The target was a nucleoside phosphorylase domain-containing protein from Verrucomicrobiota.

Target sequence: MNFIVALSCEAKPIINELRLTKQFSPTPFEVFRNDFHQLVVTGIGKVAAAAATGFLLGSSTRKQEVQTYLNVGIAGHGTLQTNTAFIADCISDDQDKAIFYPPQIIDSDFELSRLCTCSHPNQKYEKGLGFDMEAHAFYSIASRSCTRELIQVVKVVSDNEGQSFEYIRPTTVTEYICNHLPSILAFAQELDALAKEISPDLETLGLQERARKLHPFSQSQIFQLDRLINHFRSFDLEEKHLIELIEKSNSPKEAIYNLNTFIDQSRILS

Starting minibinder sequence: SEAEEILDRQSNRLQSRREGEKGQLRKLRSLLRDVIAAEKDPQTRAAIEAARRKFEARLAAGEPFTARMAARLIVPIRRIM

Here is the predicted structure of the unmutated complex.
Amino acid sequence: MNFIVALSCEAKPIINELRLTKQFSPTPFEVFRNDFHQLVVTGIGKVAAAAATGFLLGSSTRKQEVQTYLNVGIAGHGTLQTNTAFIADCISDDQDKAIFYPPQIIDSDFELSRLCTCSHPNQKYEKGLGFDMEAHAFYSIASRSCTRELIQVVKVVSDNEGQSFEYIRPTTVTEYICNHLPSILAFAQELDALAKEISPDLETLGLQERARKLHPFSQSQIFQLDRLINHFRSFDLEEKHLIELIEKSNSPKEAIYNLNTFIDQSRILS
Amino acid sequence: SEAEEILDRQSNRLQSRREGEKGQLRKLRSLLRDVIAAEKDPQTRAAIEAARRKFEARLAAGEPFTARMAARLIVPIRRIM
Repeated sequence: MNFIVALSCEAKPIINELRLTKQFSPTPFEVFRNDFHQLVVTGIGKVAAAAATGFLLGSSTRKQEVQTYLNVGIAGHGTLQTNTAFIADCISDDQDKAIFYPPQIIDSDFELSRLCTCSHPNQKYEKGLGFDMEAHAFYSIASRSCTRELIQVVKVVSDNEGQSFEYIRPTTVTEYICNHLPSILAFAQELDALAKEISPDLETLGLQERARKLHPFSQSQIFQLDRLINHFRSFDLEEKHLIELIEKSNSPKEAIYNLNTFIDQSRILS
Repeated sequence: SEAEEILDRQSNRLQSRREGEKGQLRKLRSLLRDVIAAEKDPQTRAAIEAARRKFEARLAAGEPFTARMAARLIVPIRRIM
């Protein structure tokens, strides 16, 4: 599991329970690791969350699509009481039009809630809506390399209309995370198990990596090639035919054309 | 695309805790029906239909449906699209 956490007081319970050790690095981000888990302390806000998430993605030696990413922190909420934990099933932003819908396949005891990521601390509460400062930026960056099913956001309600965020102390934040730590770590374990369940798709990723090396494909052509290989795999066509067809092609453009034609012929005959 | 938006908006409620694994399977089947109906590219639609047929054949052969099996179908379908 890769934990993305804004504040040291939010991270401390996770670091202590998992026995994560601080990594000595010349980077501006604090990273903690063990054999199975990594945690980055991002700092507050969208820029810090995006930069730290991107740093953790780029430093991974494992295939990104089967990695798991969990944003953990506090949030305001218009309906849920303080010390209530929830998973974000819809992530909006106060300035970006993009909306994310993290797939909710795994059972948990967490509430589900919509979440809006804000550029500044929010004091205007809305019914049924949570408020944070990181989740949308985190999700946007993580989803570029990791499958969305393995990227989740857990928040603990720290403030509402009745209890302003101005009363929140670092020790209270740590207590809120501690109160839900068994459930947060159980959810992280279930995400790691889900990543193993989808591991048969690594054969397709390996095939895509091999195919990309056969010609000097552009980034746009790599996107097309990867998508066509996913279609090819869906029809149970033999991998040797894919590699031979690409190798016999004289250019990246011809390889894509030949692969597309082959799949279309196979689709029609099946 | 419209098919991608349907997949994204409907997959966020596939957990089984309120309706059980039968309820989750019913939601998954409805989701895939709507995604296939909205997909306009014939090659992409046929690839999604092929993935669905393999999944249904495993269930028909007696493999029990589990919550994690939904991801084994959705992840490949997202990559097809």

All structures and binding effects described here were computed, and none were measured.

## Design 1

With p.Arg13His + p.Lys54Ala in the binder, predicted affinity fell. His13, in helix 1, gained packing against target Tyr101. In helix 3, however, alanine gave up lysine's salt bridge to target Asp236 and hydrogen bond to the Ser234 backbone. That loss was a plausible cause, though neither mutation was tested alone.

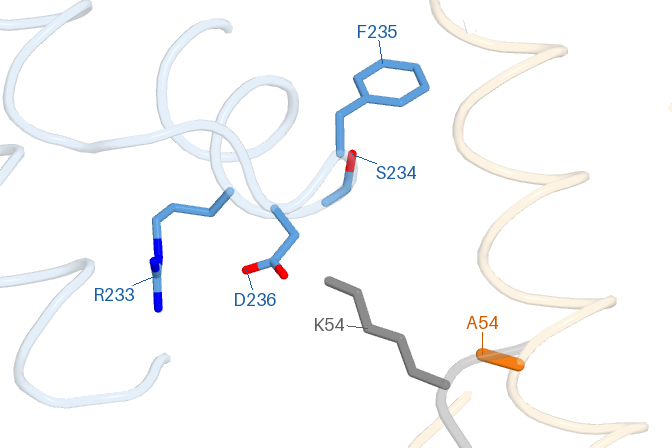
Binder p.Lys54Ala near target Ser234 and Asp236, with the old side chain gray, the new one orange and target residues blue. In every panel, a dashed line is a polar contact in that particular model; the text goes by what most predictions agree on, which may be fewer bonds.

## Design 2

The mutation p.Ile80Leu strengthened the modelled interaction and entered the working design. At the end of helix 4, leucine kept isoleucine's packing against target Asn230 and His231 but lost a backbone hydrogen bond to Arg227. These contacts did not explain the gain. Leucine branches farther from the backbone and may have suited the helix better.

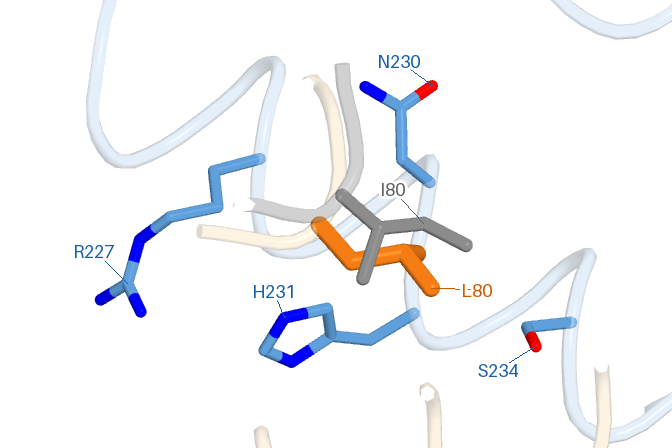
Binder p.Ile80Leu beside target Arg227, Asn230 and His231.

## Design 3

Predicted affinity held steady with p.Ala51Ser. This helix 3 alanine had only grazed target Ser234, and serine's hydroxyl found no lasting partner. The working design kept alanine.

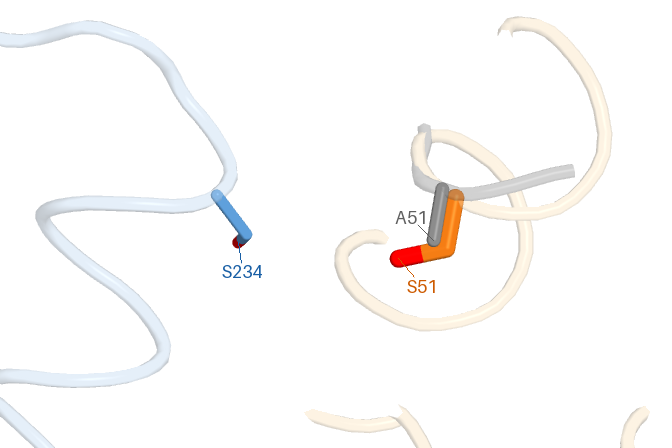
Binder p.Ala51Ser near target Ser234.

## Design 4

The pair p.Arg17Gln + p.Arg78Gln ranked far lower. Binder Arg17, in the loop after helix 1, had hydrogen-bonded to target Ser108 and the Phe110 backbone and lain against Leu112. Arg78, in helix 4, had made a salt bridge to target Glu149 and a hydrogen bond to Thr147. Glutamine is shorter and uncharged, but the new complex was too uncertain to show what replaced those contacts.

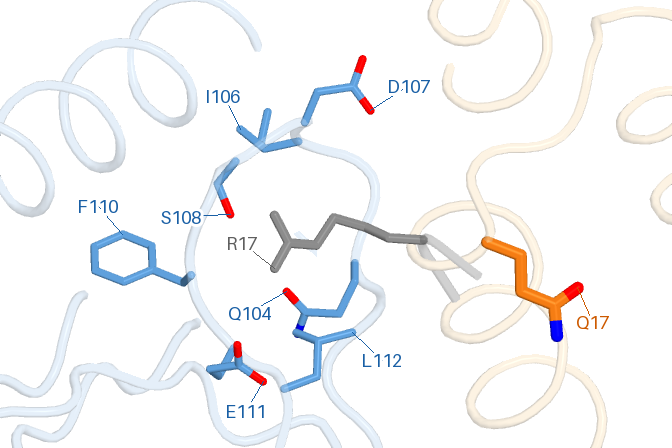
Binder p.Arg17Gln near target Ser108, Phe110 and Leu112.

## Design 5

Predicted affinity rose with p.Gln15Phe, which joined Leu80 in the working design. In helix 1, glutamine had touched target Ile105. Phenylalanine covered both Pro103 and Ile105, while its backbone hydrogen-bonded to that of Gln104. The ring probably buried this nonpolar patch better than a polar amide could.

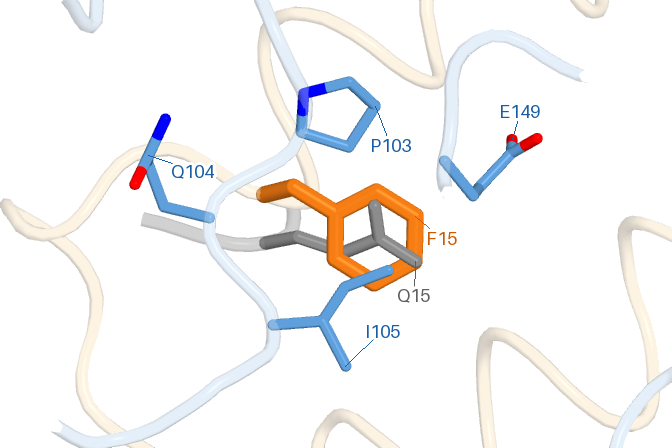
Binder p.Gln15Phe beside target Pro103, Gln104 and Ile105.

## Design 6

Combining p.Phe15Ser + p.Gln43Met weakened the modelled interaction. Binder Ser15 kept the backbone bond to target Gln104 but lost the packing on Pro103 and Ile105. In helix 3, Met43 exchanged glutamine's hydrogen bonds to target His231, Asn260 and Asp264 for broader packing that included Phe235. This design alone could not separate the two effects.

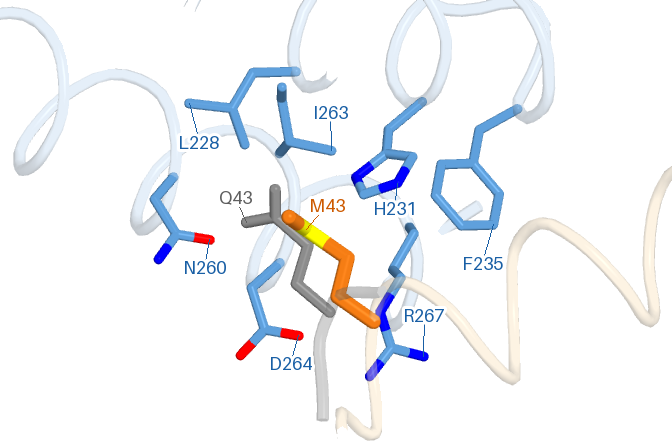
Binder p.Gln43Met among target His231, Phe235, Asn260 and Asp264.

## Design 7

With p.Ala47Gly + p.Arg72Trp, the design ranked lower. In helix 3, Ala47 had rested against target His231 and Phe235, whereas glycine scarcely reached Phe235. In helix 4, Trp72 replaced arginine's salt bridge to target Glu197 with a hydrogen bond. Lost packing, glycine's tendency to loosen helices or the change at 72 could each have contributed.

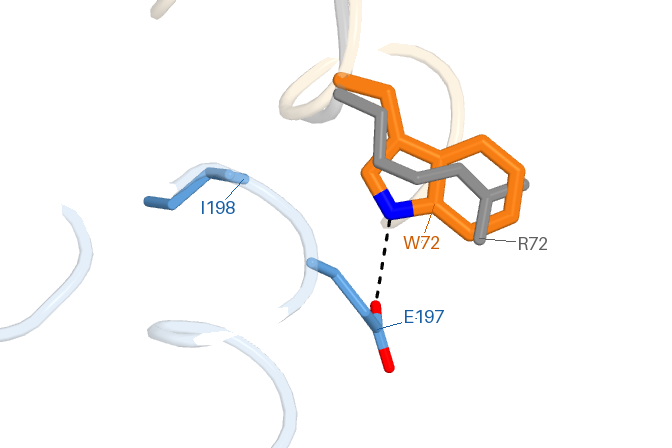
Binder p.Arg72Trp near target Glu197 and Ile198.

## Design 8

The mutations p.Asp8Glu + p.Arg17Tyr left predicted affinity about the same and were not kept. In helix 1, Glu8 preserved aspartate's salt bridge to target Arg148. Binder Arg17 had no lasting contact in this working design, and neither did tyrosine. Arginine therefore seemed dispensable here, which shifted suspicion for design 4 toward position 78.

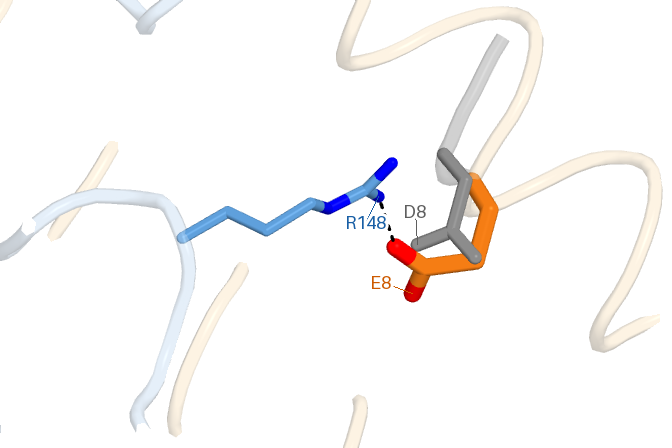
Binder p.Asp8Glu beside target Arg148.

## Design 9

The modelled interaction was essentially unchanged by p.Ala46Tyr + p.Arg72Gln. In helix 3, Tyr46 retained alanine's packing on target Phe235 and Arg267 and added a hydrogen bond to Ser270. Binder Gln72 hydrogen-bonded to target Glu197 in place of the salt bridge. Either both mutations were neutral or their effects cancelled, and neither was kept.

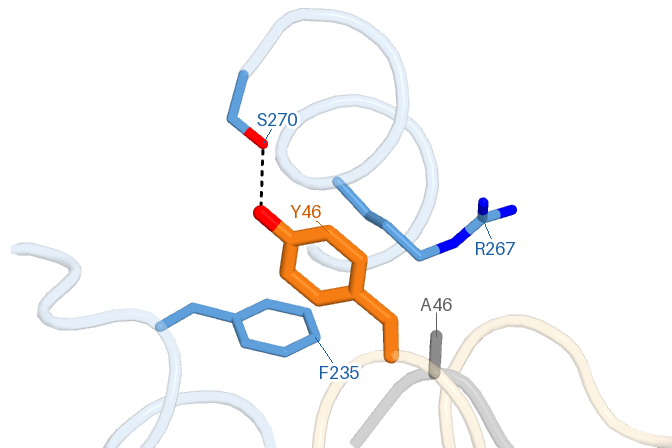
Binder p.Ala46Tyr near target Phe235, Arg267 and Ser270.

## Design 10

On its own, p.Gln43Met ranked level with the working design, which kept glutamine. Methionine again lost the hydrogen bonds but nestled among target His231, Phe235, Asn260, Ile263 and Asp264, perhaps compensating through packing. This pointed to the loss of binder Phe15 as the likely problem in design 6.

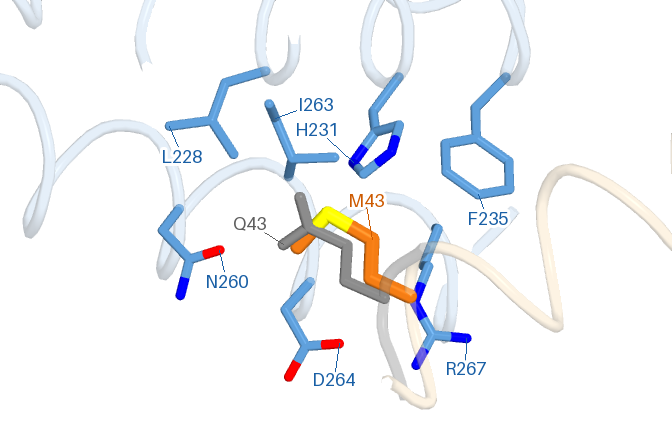
Binder p.Gln43Met among target His231, Phe235, Ile263 and Asp264.

## Design 11

Predicted affinity barely moved with p.Arg72Asn, so arginine stayed. Asparagine hydrogen-bonded to target Glu197 without arginine's packing or salt bridge. Charge at this position thus appeared optional, making binder Gly47 or tryptophan's bulk the likelier problem in design 7.

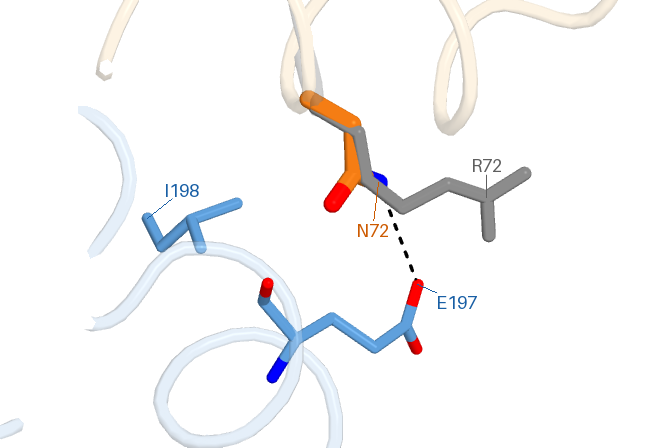
Binder p.Arg72Asn near target Glu197 and Ile198.

## Design 12

Introducing p.Leu80Tyr made no clear difference to the modelled interaction, and leucine was retained. Tyrosine kept the contacts with target Asn230 and His231 and also reached Ser234. Like leucine, it lacks isoleucine's branch next to the backbone, which may have mattered more than size.

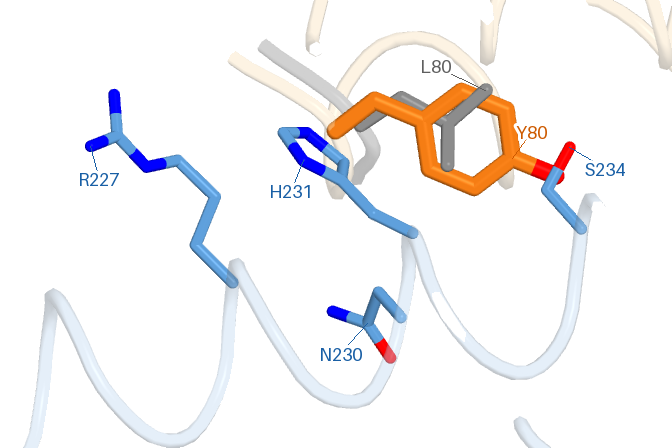
Binder p.Leu80Tyr beside target Asn230, His231 and Ser234.

## Design 13

The pair p.Glu21Arg + p.Arg26Asp ranked higher, and both entered the working design. Neither original residue had a stable target contact. From the loop before helix 2, Arg21 formed a salt bridge with target Asp107 and hydrogen bonds to the backbone of Gln104 and Ile105. Asp26, in helix 2, made no lasting contact. A long, positive side chain suited this acidic loop, making Arg21 the likelier contributor, although it was not tested alone.

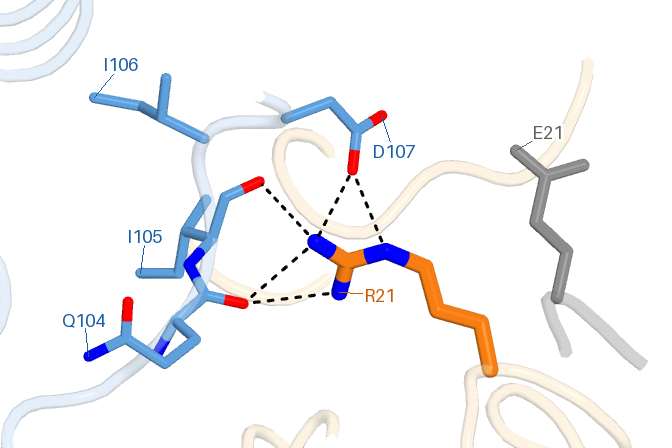
Binder p.Glu21Arg near target Gln104, Ile105 and Asp107, with the old binder laid onto the new pose.

## Design 14

Predicted affinity fell sharply with p.Gln43Phe. The ring lay against target His231, Phe235 and Arg267, losing glutamine's hydrogen bonds and its contact with Ile263. Methionine had shed the same bonds without penalty, so shape was the better explanation: a rigid ring probably could not fit where flexible chains did. Distant contacts from binder Asp8 and Asn12 to target Arg148 also disappeared.

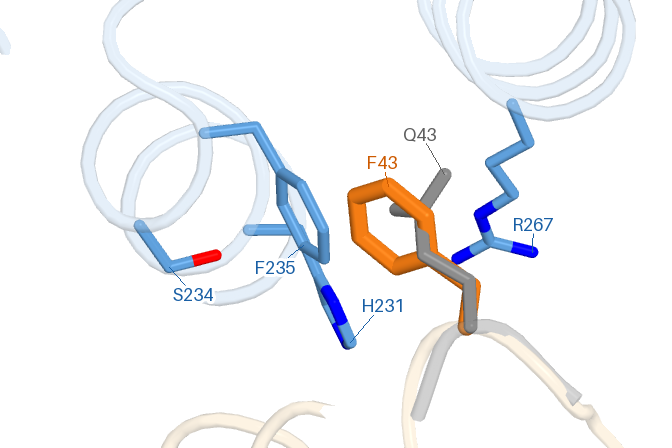
Binder p.Gln43Phe near target His231, Phe235 and Arg267, with the old binder laid onto the new pose.

## Design 15

With p.Arg17Ala + p.Arg78Met, the modelled interaction became much weaker. Binder Ala17 lost the packing that arginine now made on target Gln104 and Leu112. Met78 lost the bonds to target Thr147 and Glu149. Both designs that removed Arg78 ranked far lower, suggesting that its charge mattered, but both also changed position 17.

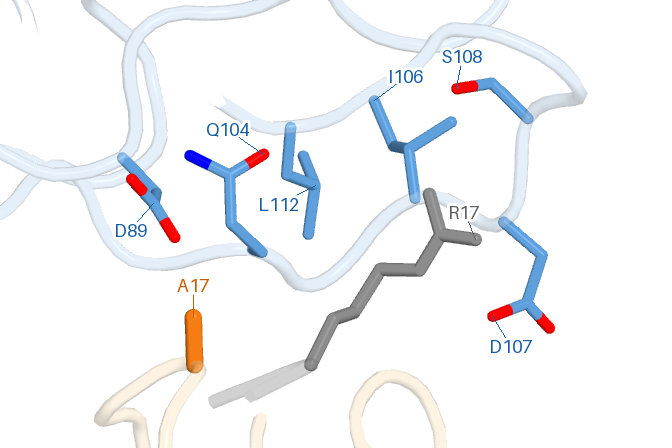
Binder p.Arg17Ala near target Gln104, Asp107 and Leu112.

## What the predictions favor

Design 13 was the best overall, carrying p.Gln15Phe + p.Glu21Arg + p.Arg26Asp + p.Ile80Leu. It ranked far above the start, with a confidently predicted interface.

Final sequence: SEAEEILDRQSNRLFSRREGRKGQLDKLRSLLRDVIAAEKDPQTRAAIEAARRKFEARLAAGEPFTARMAARLIVPIRRLM

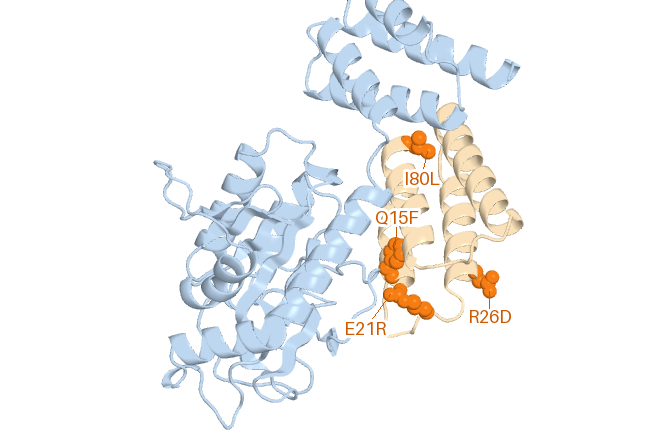
The final complex, with the target pale blue, the binder pale orange and side chains that differ from the start as orange spheres.

Along the target's Pro103 to Asp107 loop, the predictions favored a large nonpolar side chain at binder position 15 and, less certainly, arginine at 21. Around target His231 and Phe235, they favored flexible glutamine or methionine at binder 43, and leucine or tyrosine over isoleucine at 80. Paired mutations also supported keeping binder Ala47 for close packing, Lys54 opposite target Asp236 and Arg78 opposite target Glu149.

Binder positions 8, 46, 51 and 72 appeared more forgiving, and extra contacts did not always raise predicted affinity. The clearest things to avoid were phenylalanine at 43 and replacing Arg17 and Arg78 together, followed by serine at 15 and, more tentatively, glycine at 47.